User: My target is an Escherichia coli Peptidase M28 domain-containing protein: MHYHQRPDTLRPEQLEKTVRYLTQTVHPRSADNIDNLNRSAEYIKEVFISSGARVTAQDIPITGGPYKNIVANYGPADGPLIIIGAHYDSVSSYENDQLTYTPGADDNASGVAGLLELARLLQQQAPKTGVQLVAYASEEPPFFRSDEMGSAVHAASLERPVKLMIALEMIGYYDSTA

My starting antibody Fv is: VH: EVKLHQSGAELVNPGASVKISCKAPGYNLTSDFMEWVKQRPGHGLEWIGEIDTETGNTNYNEKFKDKATFTADTSSNTAYMQLSSLTSDDSAVYYCAKSLIRYWGQGTTVTVSS VL: DIELTQSPSSMYASLGERVTITCKASQDINGFVNWFQQKPGKSPKTLIYHDFLENDGVPSRFSGSGSGQDYSLIISSLEFEDMGIYYCLQHFNLLYTFGGGTKLELK

In silico complex, binder last:
């Protein structure tokens, strides 16, 4: 009997597991719910470690933290990089003077789910070009378009040439009005 | 690899308190949660609770909320658990664990004399 | 509270046998299960974190399976060093809970 039956593609059940965790267990994972946000970061980090990445946390210097990007490196330590990122924070907003939260399944638990499944694929075959998988914090309002965005902090820290950058955002979005 | 180092065994009188330390390596930290687990002979493993060592935020199992108190010293990467009002039921091996209970300390045996 | 029921509580097995240890949760835990081995006088050692075999020091004869409420640890070919007590843990919700353990002894 043969030993290999591992699929070369993402499994829908694995994506669902990640989305359910991020939208239910650690909900809300917003900037003002630091324990849930940091537990989300913990889960993401441990998946990256288990998939064979060299993992670091990158502090984001903003009030209310600590907030962190989780950076997973695969392949050569020198030379050009391919960067694939997804933000893991969720939105909070005020409506009628009350703070509200969204589960963030589409924005951006689905992006994180895709990111973690890429980590599983990279475990199976080490890339010949350096790859960073990055889970970004502080990407939602009020930090959007600021130097305090996790993606801005990560970009400012890069010392290697970037060959390609891909952002996984709302990859599970579905328009049911069709 | 993550190596967690706990303080040594304790022999104490009923009604006393003990404080167990758990030191994590500073150079491998990407997460700050420290978990605490109790093991009694024949009683399996019980989660006591956790502390985020950067924020100081704690979450306790309700069963242990009046028994255990967590603190942390971020500068030394050391978490502490204090057990108060000790009884014979508190005689156990206590573990720290990290990364959603993935890495374990060596354990600290607490013996409450009768 | 999410209760984990392990079966069997103890068992005897021969070298080279396939061993299956089960962990049943009182509710759906979405695959958030760890498996540990504990030898006498030692701290627990993680064999499986979630759905990953640990990268260092854990033989490939160990594997996990399951979904929903039902999970299993499998040892494909038992070796002498595999004797000990095995525990499951759920970390799907914050009140983490352990199974009661399965003692594995050589026949």
């Amino acid at each position: 009997m043969h030993y290999h039956q591992r699929p070369d593609t993402l499994r829908p059940e694995q994506l669902e597991k990640t989305v359910r965790y991020l939208t239910q267990t650690v909900h809300p994972r917003s900037a003002d719910n630091i324990d849930n946000l940091n537990r989300s970061a913990e889960y993401i980090k441990e998946v990256f470690i288990s998939s064979g990445a060299r993992v670091t946390a990158q502090d984001i210097p903003i009030t209310g933290g600590p907030y962190k990007n989780i950076v997973a490196n695969y392949g050569p330590a020198d030379g050009p990089l391919i960067i694939i990122g997804a933000h893991y924070d969720s939105v909070s907003s005020y409506e009628n003077d009350q703070l509200t939260y969204t589960p963030g399944a589409d924005d951006n638990a689905s992006g994180v789910a895709g990111l973690l499944e890429l980590a599983r694929l990279l475990q199976q075959q080490a890339p010949k070009t350096g790859v960073q998988l990055v889970a970004y914090a502080s990407e939602e309002p009020p930090f959007f378009r600021s130097d305090e965005m996790g993606s801005a902090v990560h970009a400012a820290s890069l010392e290697r040439p970037v060959k390609l950058m891909i952002a996984l955002e709302m990859i599970g979005y579905y328009d049911s009005t069709a | 690899e993550v190596k967690l180092h706990q303080s040594g065994a304790e022999l104490v009188n009923p009604g006393a308190s003990v404080k167990i330390s758990c030191k994590a390596p500073g150079y491998n930290l990407t997460s700050d949660f420290m978990e605490w687990v109790k093991q009694r002979p024949g009683h399996g493993l019980e989660w006591i609770g956790e502390i985020d060592t950067e924020t100081g935020n704690t979450n306790y199992n309700e069963k242990f909320k009046d028994k255990a108190t967590f603190t942390a010293d971020t500068s030394s990467n050391t978490a502490y658990m204090q057990l108060s009002s000790l009884t014979s039921d508190d005689s156990a091996v206590y573990y720290c664990a990290k990364s959603l209970i993935r890495y374990w300390g060596q354990g600290t045996t607490v013996t409450v004399s009768s | 509270d999410i209760e984990l029921t392990q079966s069997p509580s103890s068992m005897y097995a021969s070298l080279g046998e396939r061993v299956t240890i089960t962990c049943k949760a009182s509710q759906d835990i979405n695959g958030f299960v760890n498996w540990f081995q504990q030898k006498p006088g030692k701290s627990p050692k993680t064999l499986i974190y979630h759905d990953f075999l640990e990268n260092d020091g854990v033989p490939s004869r160990f594997s996990g399976s399951g979904s929903g409420q039902d999970y299993s640890l499998i040892i494909s070919s038992l070796e002498f060093e595999d004797m000990g007590i095995y525990y499951c843990l759920q970390h799907f919700n914050l009140l983490y809970t352990f199974g009661g353990g399965t003692k594995l002894e050589l026949k």

How does it sit?

Advisor: It lies mainly against the target's helices. VH meets a charged patch including Asp35, Arg39, Glu42 and Glu46, while VL covers Lys17, Arg20, Tyr21 and Arg120. Binder residues always carry VH or VL here, and unlabelled residues are the target's. Numbering is sequential along each chain. All structures and binding effects described here are computed, not measured.

User: VH Ser31 hydrogen-bonds to Glu42, and VL Gly31 grazes Lys17. Does VH S31F + VL G31D improve binding?

Advisor: No, predicted binding is far worse, with no reliable pose. Phenylalanine cannot keep serine's hydrogen bond, which may matter, but neither swap is isolated.

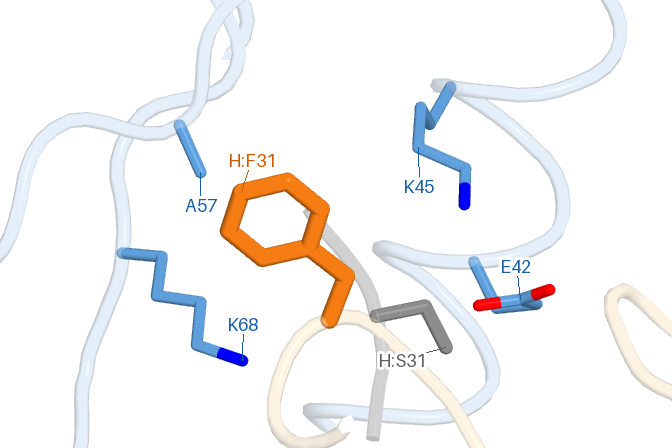
VH S31F overlaid on the earlier pose near Glu42 and Lys45, with the old side chain gray, the new orange and target residues blue. In every panel, a dashed line is a polar contact in that particular model; some don't hold up in repeat predictions, and the text doesn't count them.

User: VH Asn57 hydrogen-bonds to Asp35, VL Tyr49 rests against Glu46, and VL Phe92's backbone bonds to Thr25. Could VH N57L + VL Y49N + VL F92H weaken the interaction?

Advisor: Yes, it is predicted to weaken greatly, and the binder's placement becomes uncertain. Losing an amide hydrogen bond and aromatic packing together may be too costly.

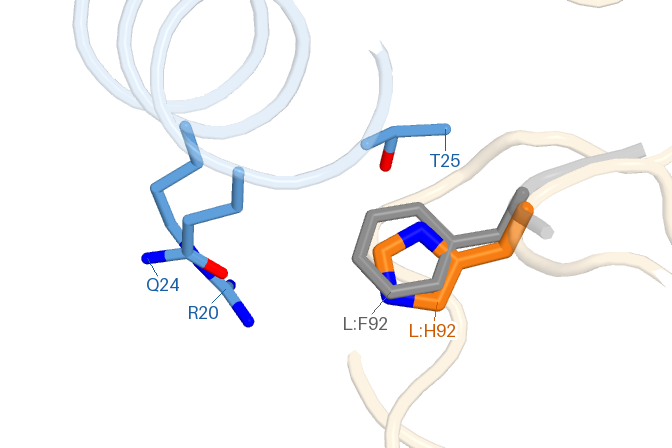
VL F92H overlaid on the earlier pose near Arg20, Gln24 and Thr25.

User: VH Phe33 lies against Asn38 and Arg39, VL Gly31 grazes Lys17, and VL Asn55 brushes Ile49, Ser50 and Gln123. Rate VH F33R + VL G31E + VL N55P: helps, hurts, or neutral?

Advisor: Neutral, as modelled. VH Arg33 forms a salt bridge with Glu42, as does VL Glu31 with Lys17, while VL Pro55 makes no lasting contact. The gains may be offset because VH Arg33 sits near the positive Arg39 and VL Asp28 loses its bridge to Arg20.

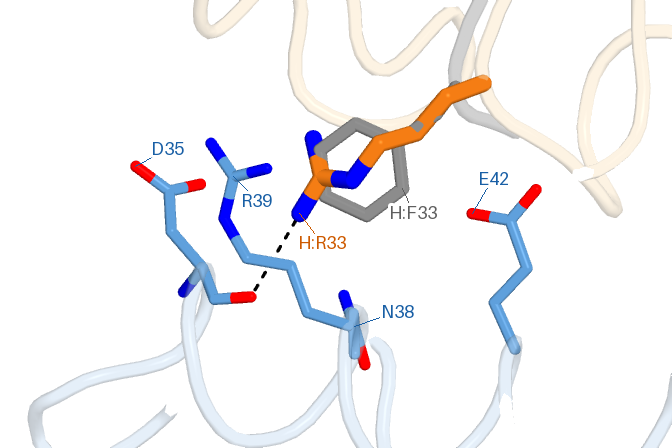
VH F33R with Asp35, Asn38, Arg39 and Glu42.

User: VH Glu54 touches Pro66 and pairs with Lys68, while VH Ser99 hydrogen-bonds to Glu42 and Glu46. Does VH E54W + VH S99K bind better?

Advisor: No, computed binding falls sharply, and no convincing pose emerges. Tryptophan forfeits the salt bridge, and lysine may be too long for serine's place despite the nearby acids.

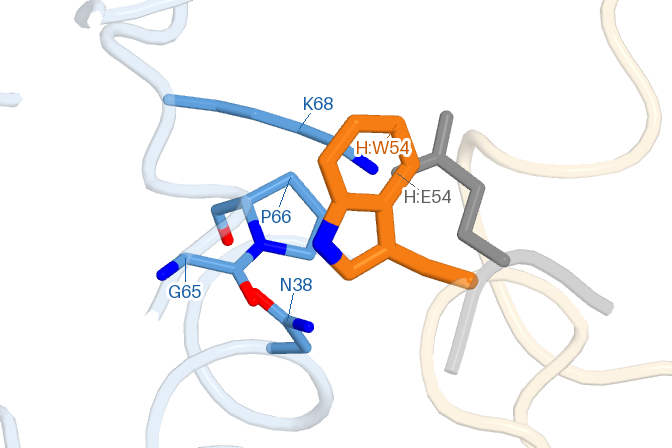
VH E54W overlaid on the earlier pose near Pro66 and Lys68.

User: VH Asn57 bonds to Asp35, VH Arg102 to Glu46 and Ser50, and VL Asp51 to Gln14, Lys17 and Arg120. Could VH N57V + VH R102K + VL D51Y weaken binding?

Advisor: Yes, a large loss is predicted, without a dependable pose. Lysine keeps arginine's charge, but tyrosine cannot replace aspartate's salt bridges, which plausibly contributes.

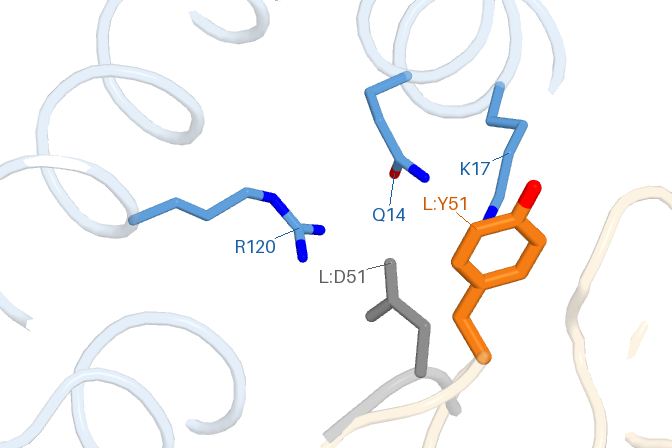
VL D51Y overlaid on the earlier pose near Gln14, Lys17 and Arg120.

User: VH Arg102 pairs with Glu46, VL Asn30 hydrogen-bonds to Arg20 and Lys17's backbone, and VL Tyr96 to Arg39. How would you rate VH R102L + VL N30D + VL Y96F?

Advisor: It hurts badly in the prediction, leaving the pose unresolved. Each swap removes a side-chain hydrogen-bond donor, so the polar network probably suffers.

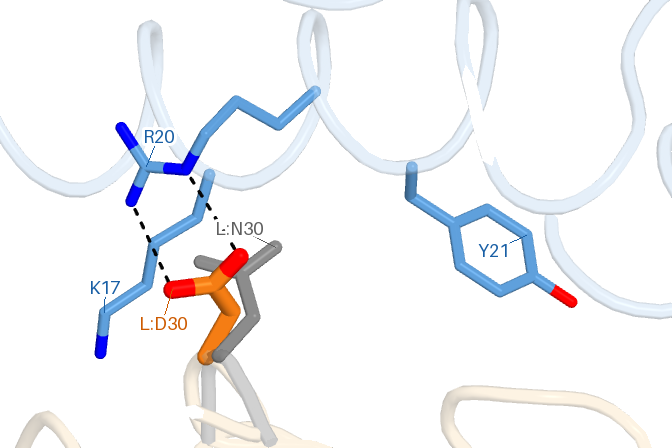
VL N30D with Lys17, Arg20 and Tyr21.

User: VH Ser31 bonds to Glu42, and VL Asn55 skims the surface around Ser50. Does VH S31M + VL N55L improve binding?

Advisor: No, it is expected to bind far worse and cannot be placed reliably. A larger residue again replaces VH Ser31, suggesting that this site prefers something small and polar.

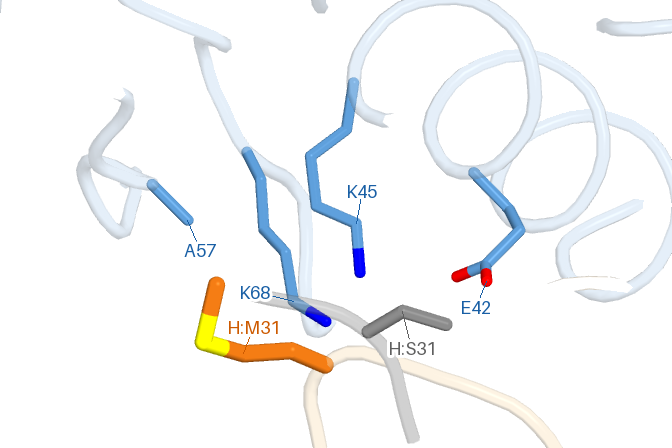
VH S31M overlaid on the earlier pose near Glu42 and Lys45.

User: VH Arg102 forms a salt bridge with Glu46, and VL Asp51 pairs with Lys17 and Arg120. Could VH R102N + VL D51G weaken the interaction?

Advisor: Yes, modelled binding drops steeply. Neither replacement holds on to the target, the pose shifts, and VL Phe52 leaves Val47 and Ser50. The charged originals may anchor the neighbouring packing.

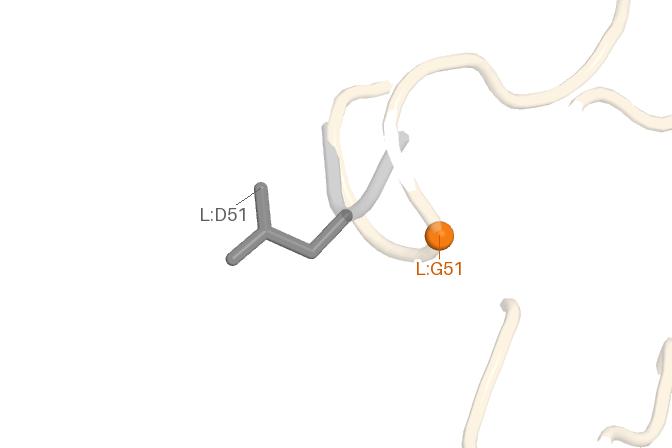
VL D51G, with the old binder overlaid on the new pose and no target residue close enough to draw.

User: VH Ser31 bonds to Glu42, VH Glu50 pairs with Arg39, and VL Gly31 grazes Lys17. Is VH S31H + VH E50R + VL G31Q helpful, harmful, or neutral?

Advisor: Very harmful, by prediction, with no trustworthy pose. Reversing the charge beside Arg39 probably causes repulsion, and enlarging VH Ser31 may add to the cost.

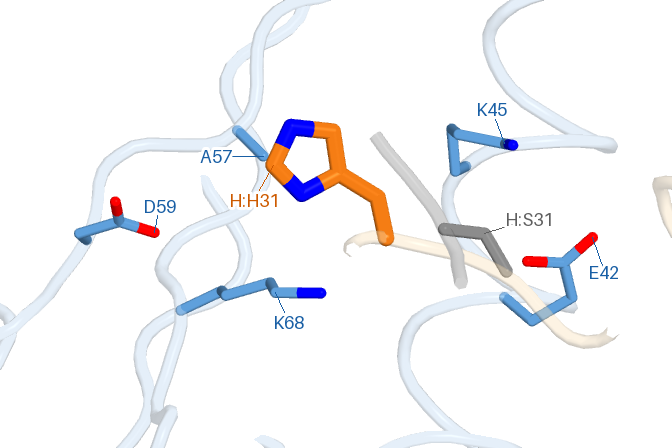
VH S31H overlaid on the earlier pose near Glu42, Lys45 and Lys68.

User: VH Asn57 bonds to Asp35, VH Leu100 lies against Glu42 and Tyr43, and VL Phe52 against Val47, Ser50 and Arg120. Does VH N57R + VH L100V + VL F52L bind better?

Advisor: No, predicted binding is much weaker and the placement unclear. The smaller hydrophobic side chains may leave gaps. The starting design remains the running best.

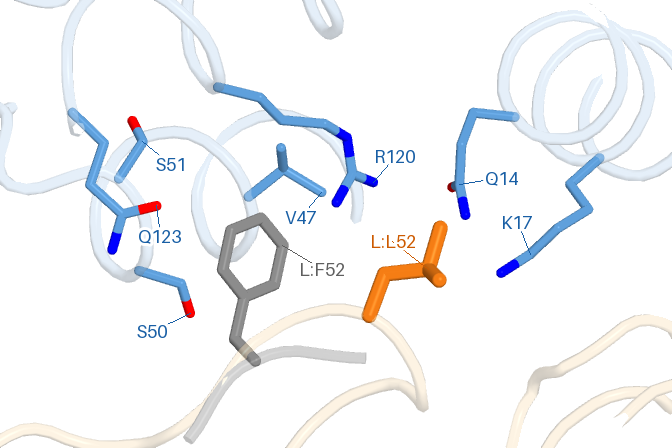
VL F52L overlaid on the earlier pose near Val47, Ser50 and Arg120.

User: VH Asp32 pairs with Lys68, VL Gly31 grazes Lys17, and VL Phe32 meets Tyr21 and Tyr43. Could VH D32Y + VL G31D + VL F32I weaken binding?

Advisor: Unlikely; it is predicted to strengthen it greatly, and this variant becomes the running best. VH Tyr32 trades the salt bridge for packing across Asn38, Ala41, Glu42 and Lys68. VL Asp31 pairs with Lys17, VL Ile32 keeps the Tyr21 contact, and VH Phe33's backbone gains a bond to Glu42. Broader packing may explain the gain, though no swap earns sole credit.

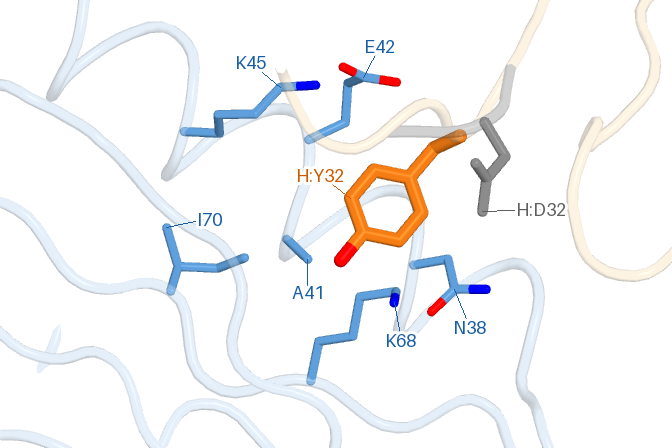
VH D32Y with Asn38, Ala41, Glu42 and Lys68.

User: In that design, VH Asp52 bonds to Asn38 near the like-charged Asp35, and VL Asp31 pairs with Lys17. Rate VH D52Y + VL D31K: helps, hurts, or neutral?

Advisor: It helps, as computed, and both swaps join the running best. VH Tyr52 rests against Asn38. VL Lys31 only brushes Glu13 and Lys17, but VL Ile32 and VL His50 now engage Lys17. Those contacts and reduced repulsion near Asp35 may outweigh losing the salt bridge and much of VH Tyr32's packing.

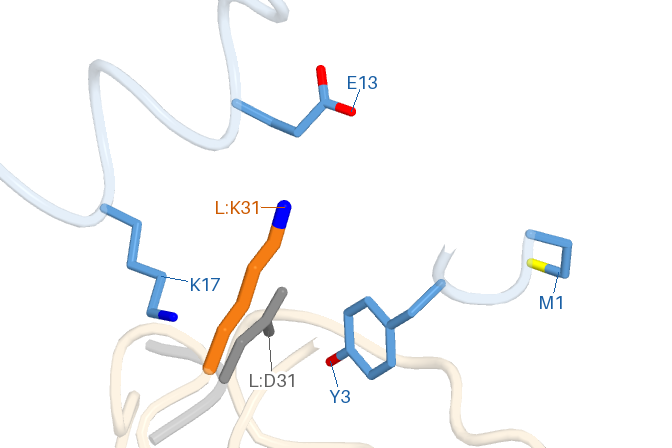
VL D31K with Glu13 and Lys17.

User: VH Tyr52 meets Asn38, VL Lys31 brushes Glu13 and Lys17, and VL Phe52 covers Val47, Ser50 and Arg120. Does VH Y52D + VL K31S + VL F52Y improve binding?

Advisor: No, it is predicted to bind worse. VL Ser31 bonds to Lys17 and VH Tyr32 regains packing, but VL Tyr52 has no stable contact and VH Asp52 again sits near Asp35. Lost aromatic packing and renewed repulsion could each contribute.

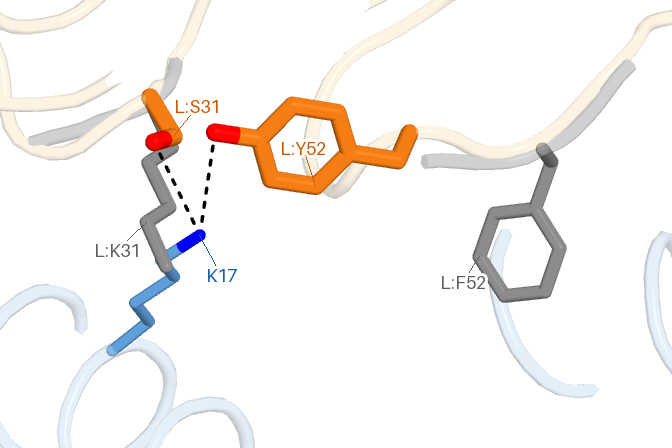
VL F52Y + VL K31S near Lys17, with the old binder overlaid on the new pose.

User: VH Asn57 bonds to Asp35, VH Leu100 meets Glu42 and Tyr43, and VH Tyr103 skims Glu46. Could VH N57R + VH L100Y + VH Y103M weaken the interaction?

Advisor: Unlikely; predicted binding stays similar, so the running best stands. VH Arg57 pairs with Asp35, VH Tyr100 keeps the packing and bonds to Arg39's backbone, and VH Met103 makes no lasting contact. VL Tyr96 loses its bond to Arg39, perhaps cancelling the gains.

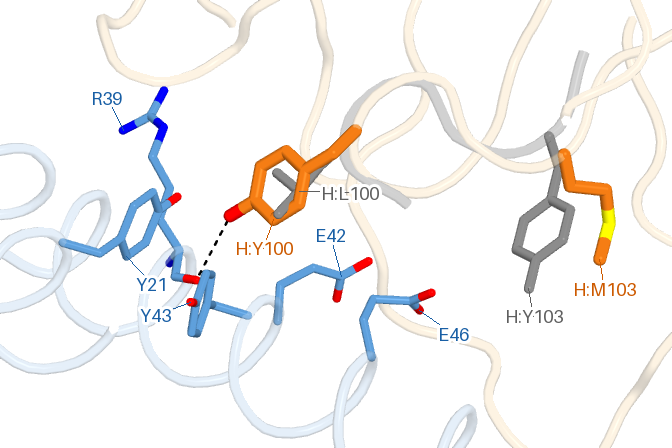
VH L100Y + VH Y103M with Arg39, Glu42, Tyr43 and Glu46.

User: VH Tyr32 now just grazes Glu42, and VL Leu53 has no persistent contact. How would you rate VH Y32A + VL L53M?

Advisor: It hurts greatly, as modelled. VH Ala32 still grazes Glu42 and VL Met53 reaches Ser50, but VH Leu29 leaves Lys45 and VH Phe33 loses its backbone bond to Glu42. The tyrosine may support its loop's shape.

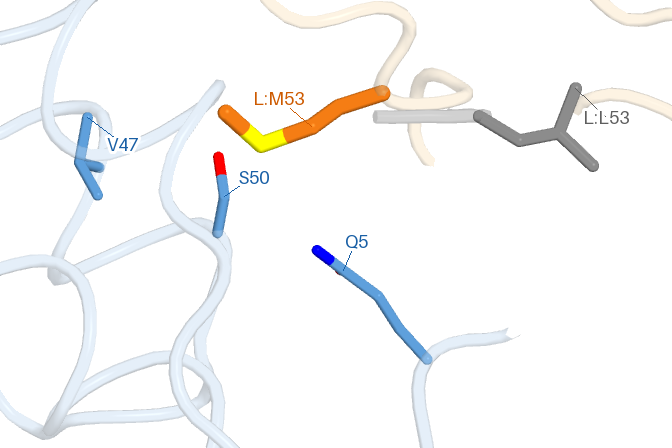
VL L53M with Gln5, Val47 and Ser50.

User: VL Leu53 lacks a steady partner, and VL Phe92's backbone bonds to Thr25. Does VL L53V + VL F92Y bind better?

Advisor: No, computed binding is worse. VL Val53 stays unengaged, while VL Tyr92 keeps the backbone bond and adds a hydrogen bond to Gln24. The contacts don't explain the decline.

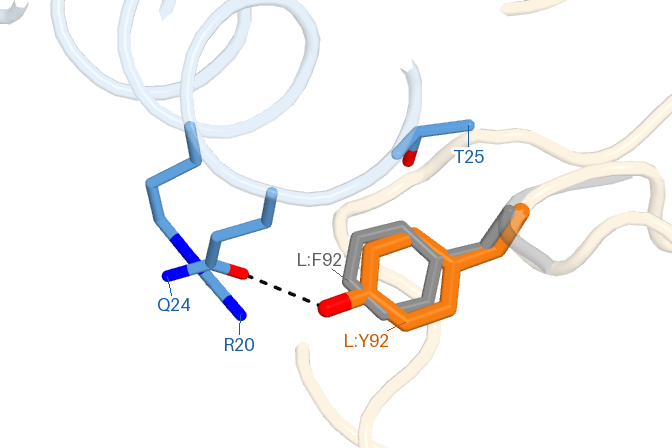
VL F92Y with Arg20, Gln24 and Thr25.

User: VH Tyr32 grazes Glu42, VH Asn59 brushes Asp35 and Arg39, and VL Phe92's backbone bonds to Thr25. Could VH Y32F + VH N59F + VL F92Y weaken binding?

Advisor: Yes, a large drop is predicted. VH Phe32 still grazes Glu42, VH Phe59 finds no stable partner, and VL Tyr92 lies against Tyr21. The pose shifts, separating VL Asn30 from Arg20 and VL Ile32 from Lys17, which may account for the loss.

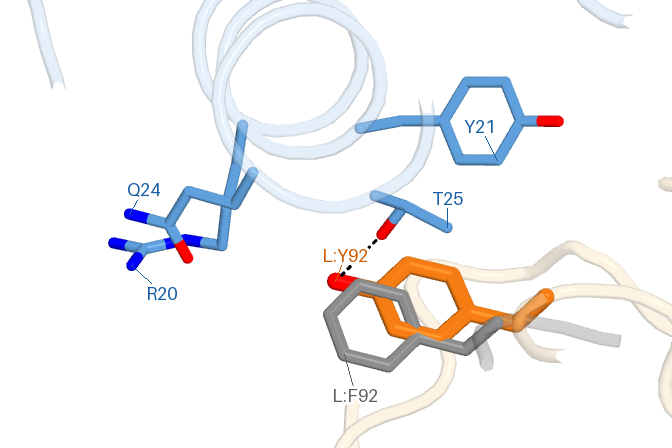
VL F92Y with Arg20, Tyr21, Gln24 and Thr25.

User: Which design is best overall, and what does this target want?

Advisor: The best carries VH D32Y + VH D52Y + VL G31K + VL F32I and is predicted to bind far better than the start, with a confidently modelled interface.

Its sequence is: VH: EVKLHQSGAELVNPGASVKISCKAPGYNLTSYFMEWVKQRPGHGLEWIGEIYTETGNTNYNEKFKDKATFTADTSSNTAYMQLSSLTSDDSAVYYCAKSLIRYWGQGTTVTVSS VL: DIELTQSPSSMYASLGERVTITCKASQDINKIVNWFQQKPGKSPKTLIYHDFLENDGVPSRFSGSGSGQDYSLIISSLEFEDMGIYYCLQHFNLLYTFGGGTKLELK

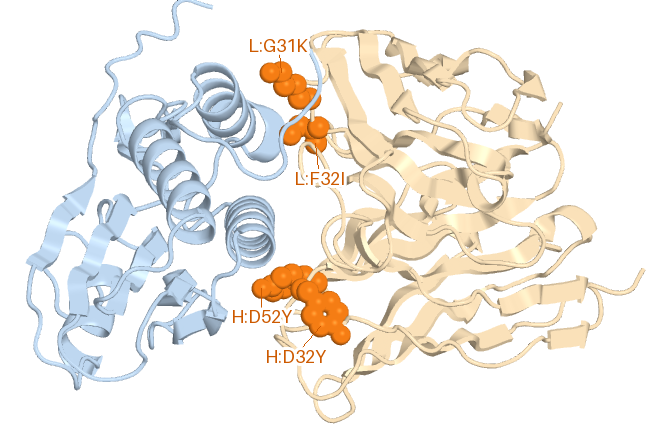
The whole final complex, with the target pale blue, the binder pale orange and side chains that differ from the start as orange spheres.

Because every variant combines swaps, the preferences at single positions are inferences. The predictions favor keeping complementary charges: VH Glu50 with Arg39, VH Glu54 with Lys68, VH Arg102 with Glu46, and VL Asp51 with Lys17 and Arg120. They also favor small polar residues at VH 31 and VH 99, a hydrogen-bonding amide at VL 30, and tyrosines at VH 32 and VH 52. VH Leu100, VL Ile32 and VL Phe52 supply hydrophobic packing, while VL 31 accepts either charge.

They argue against enlarging VH Ser31, removing the central salt bridges, restoring the acid at VH 52, or replacing VH Tyr32, VL Phe52 or VL Phe92, even when a replacement offers an extra hydrogen bond.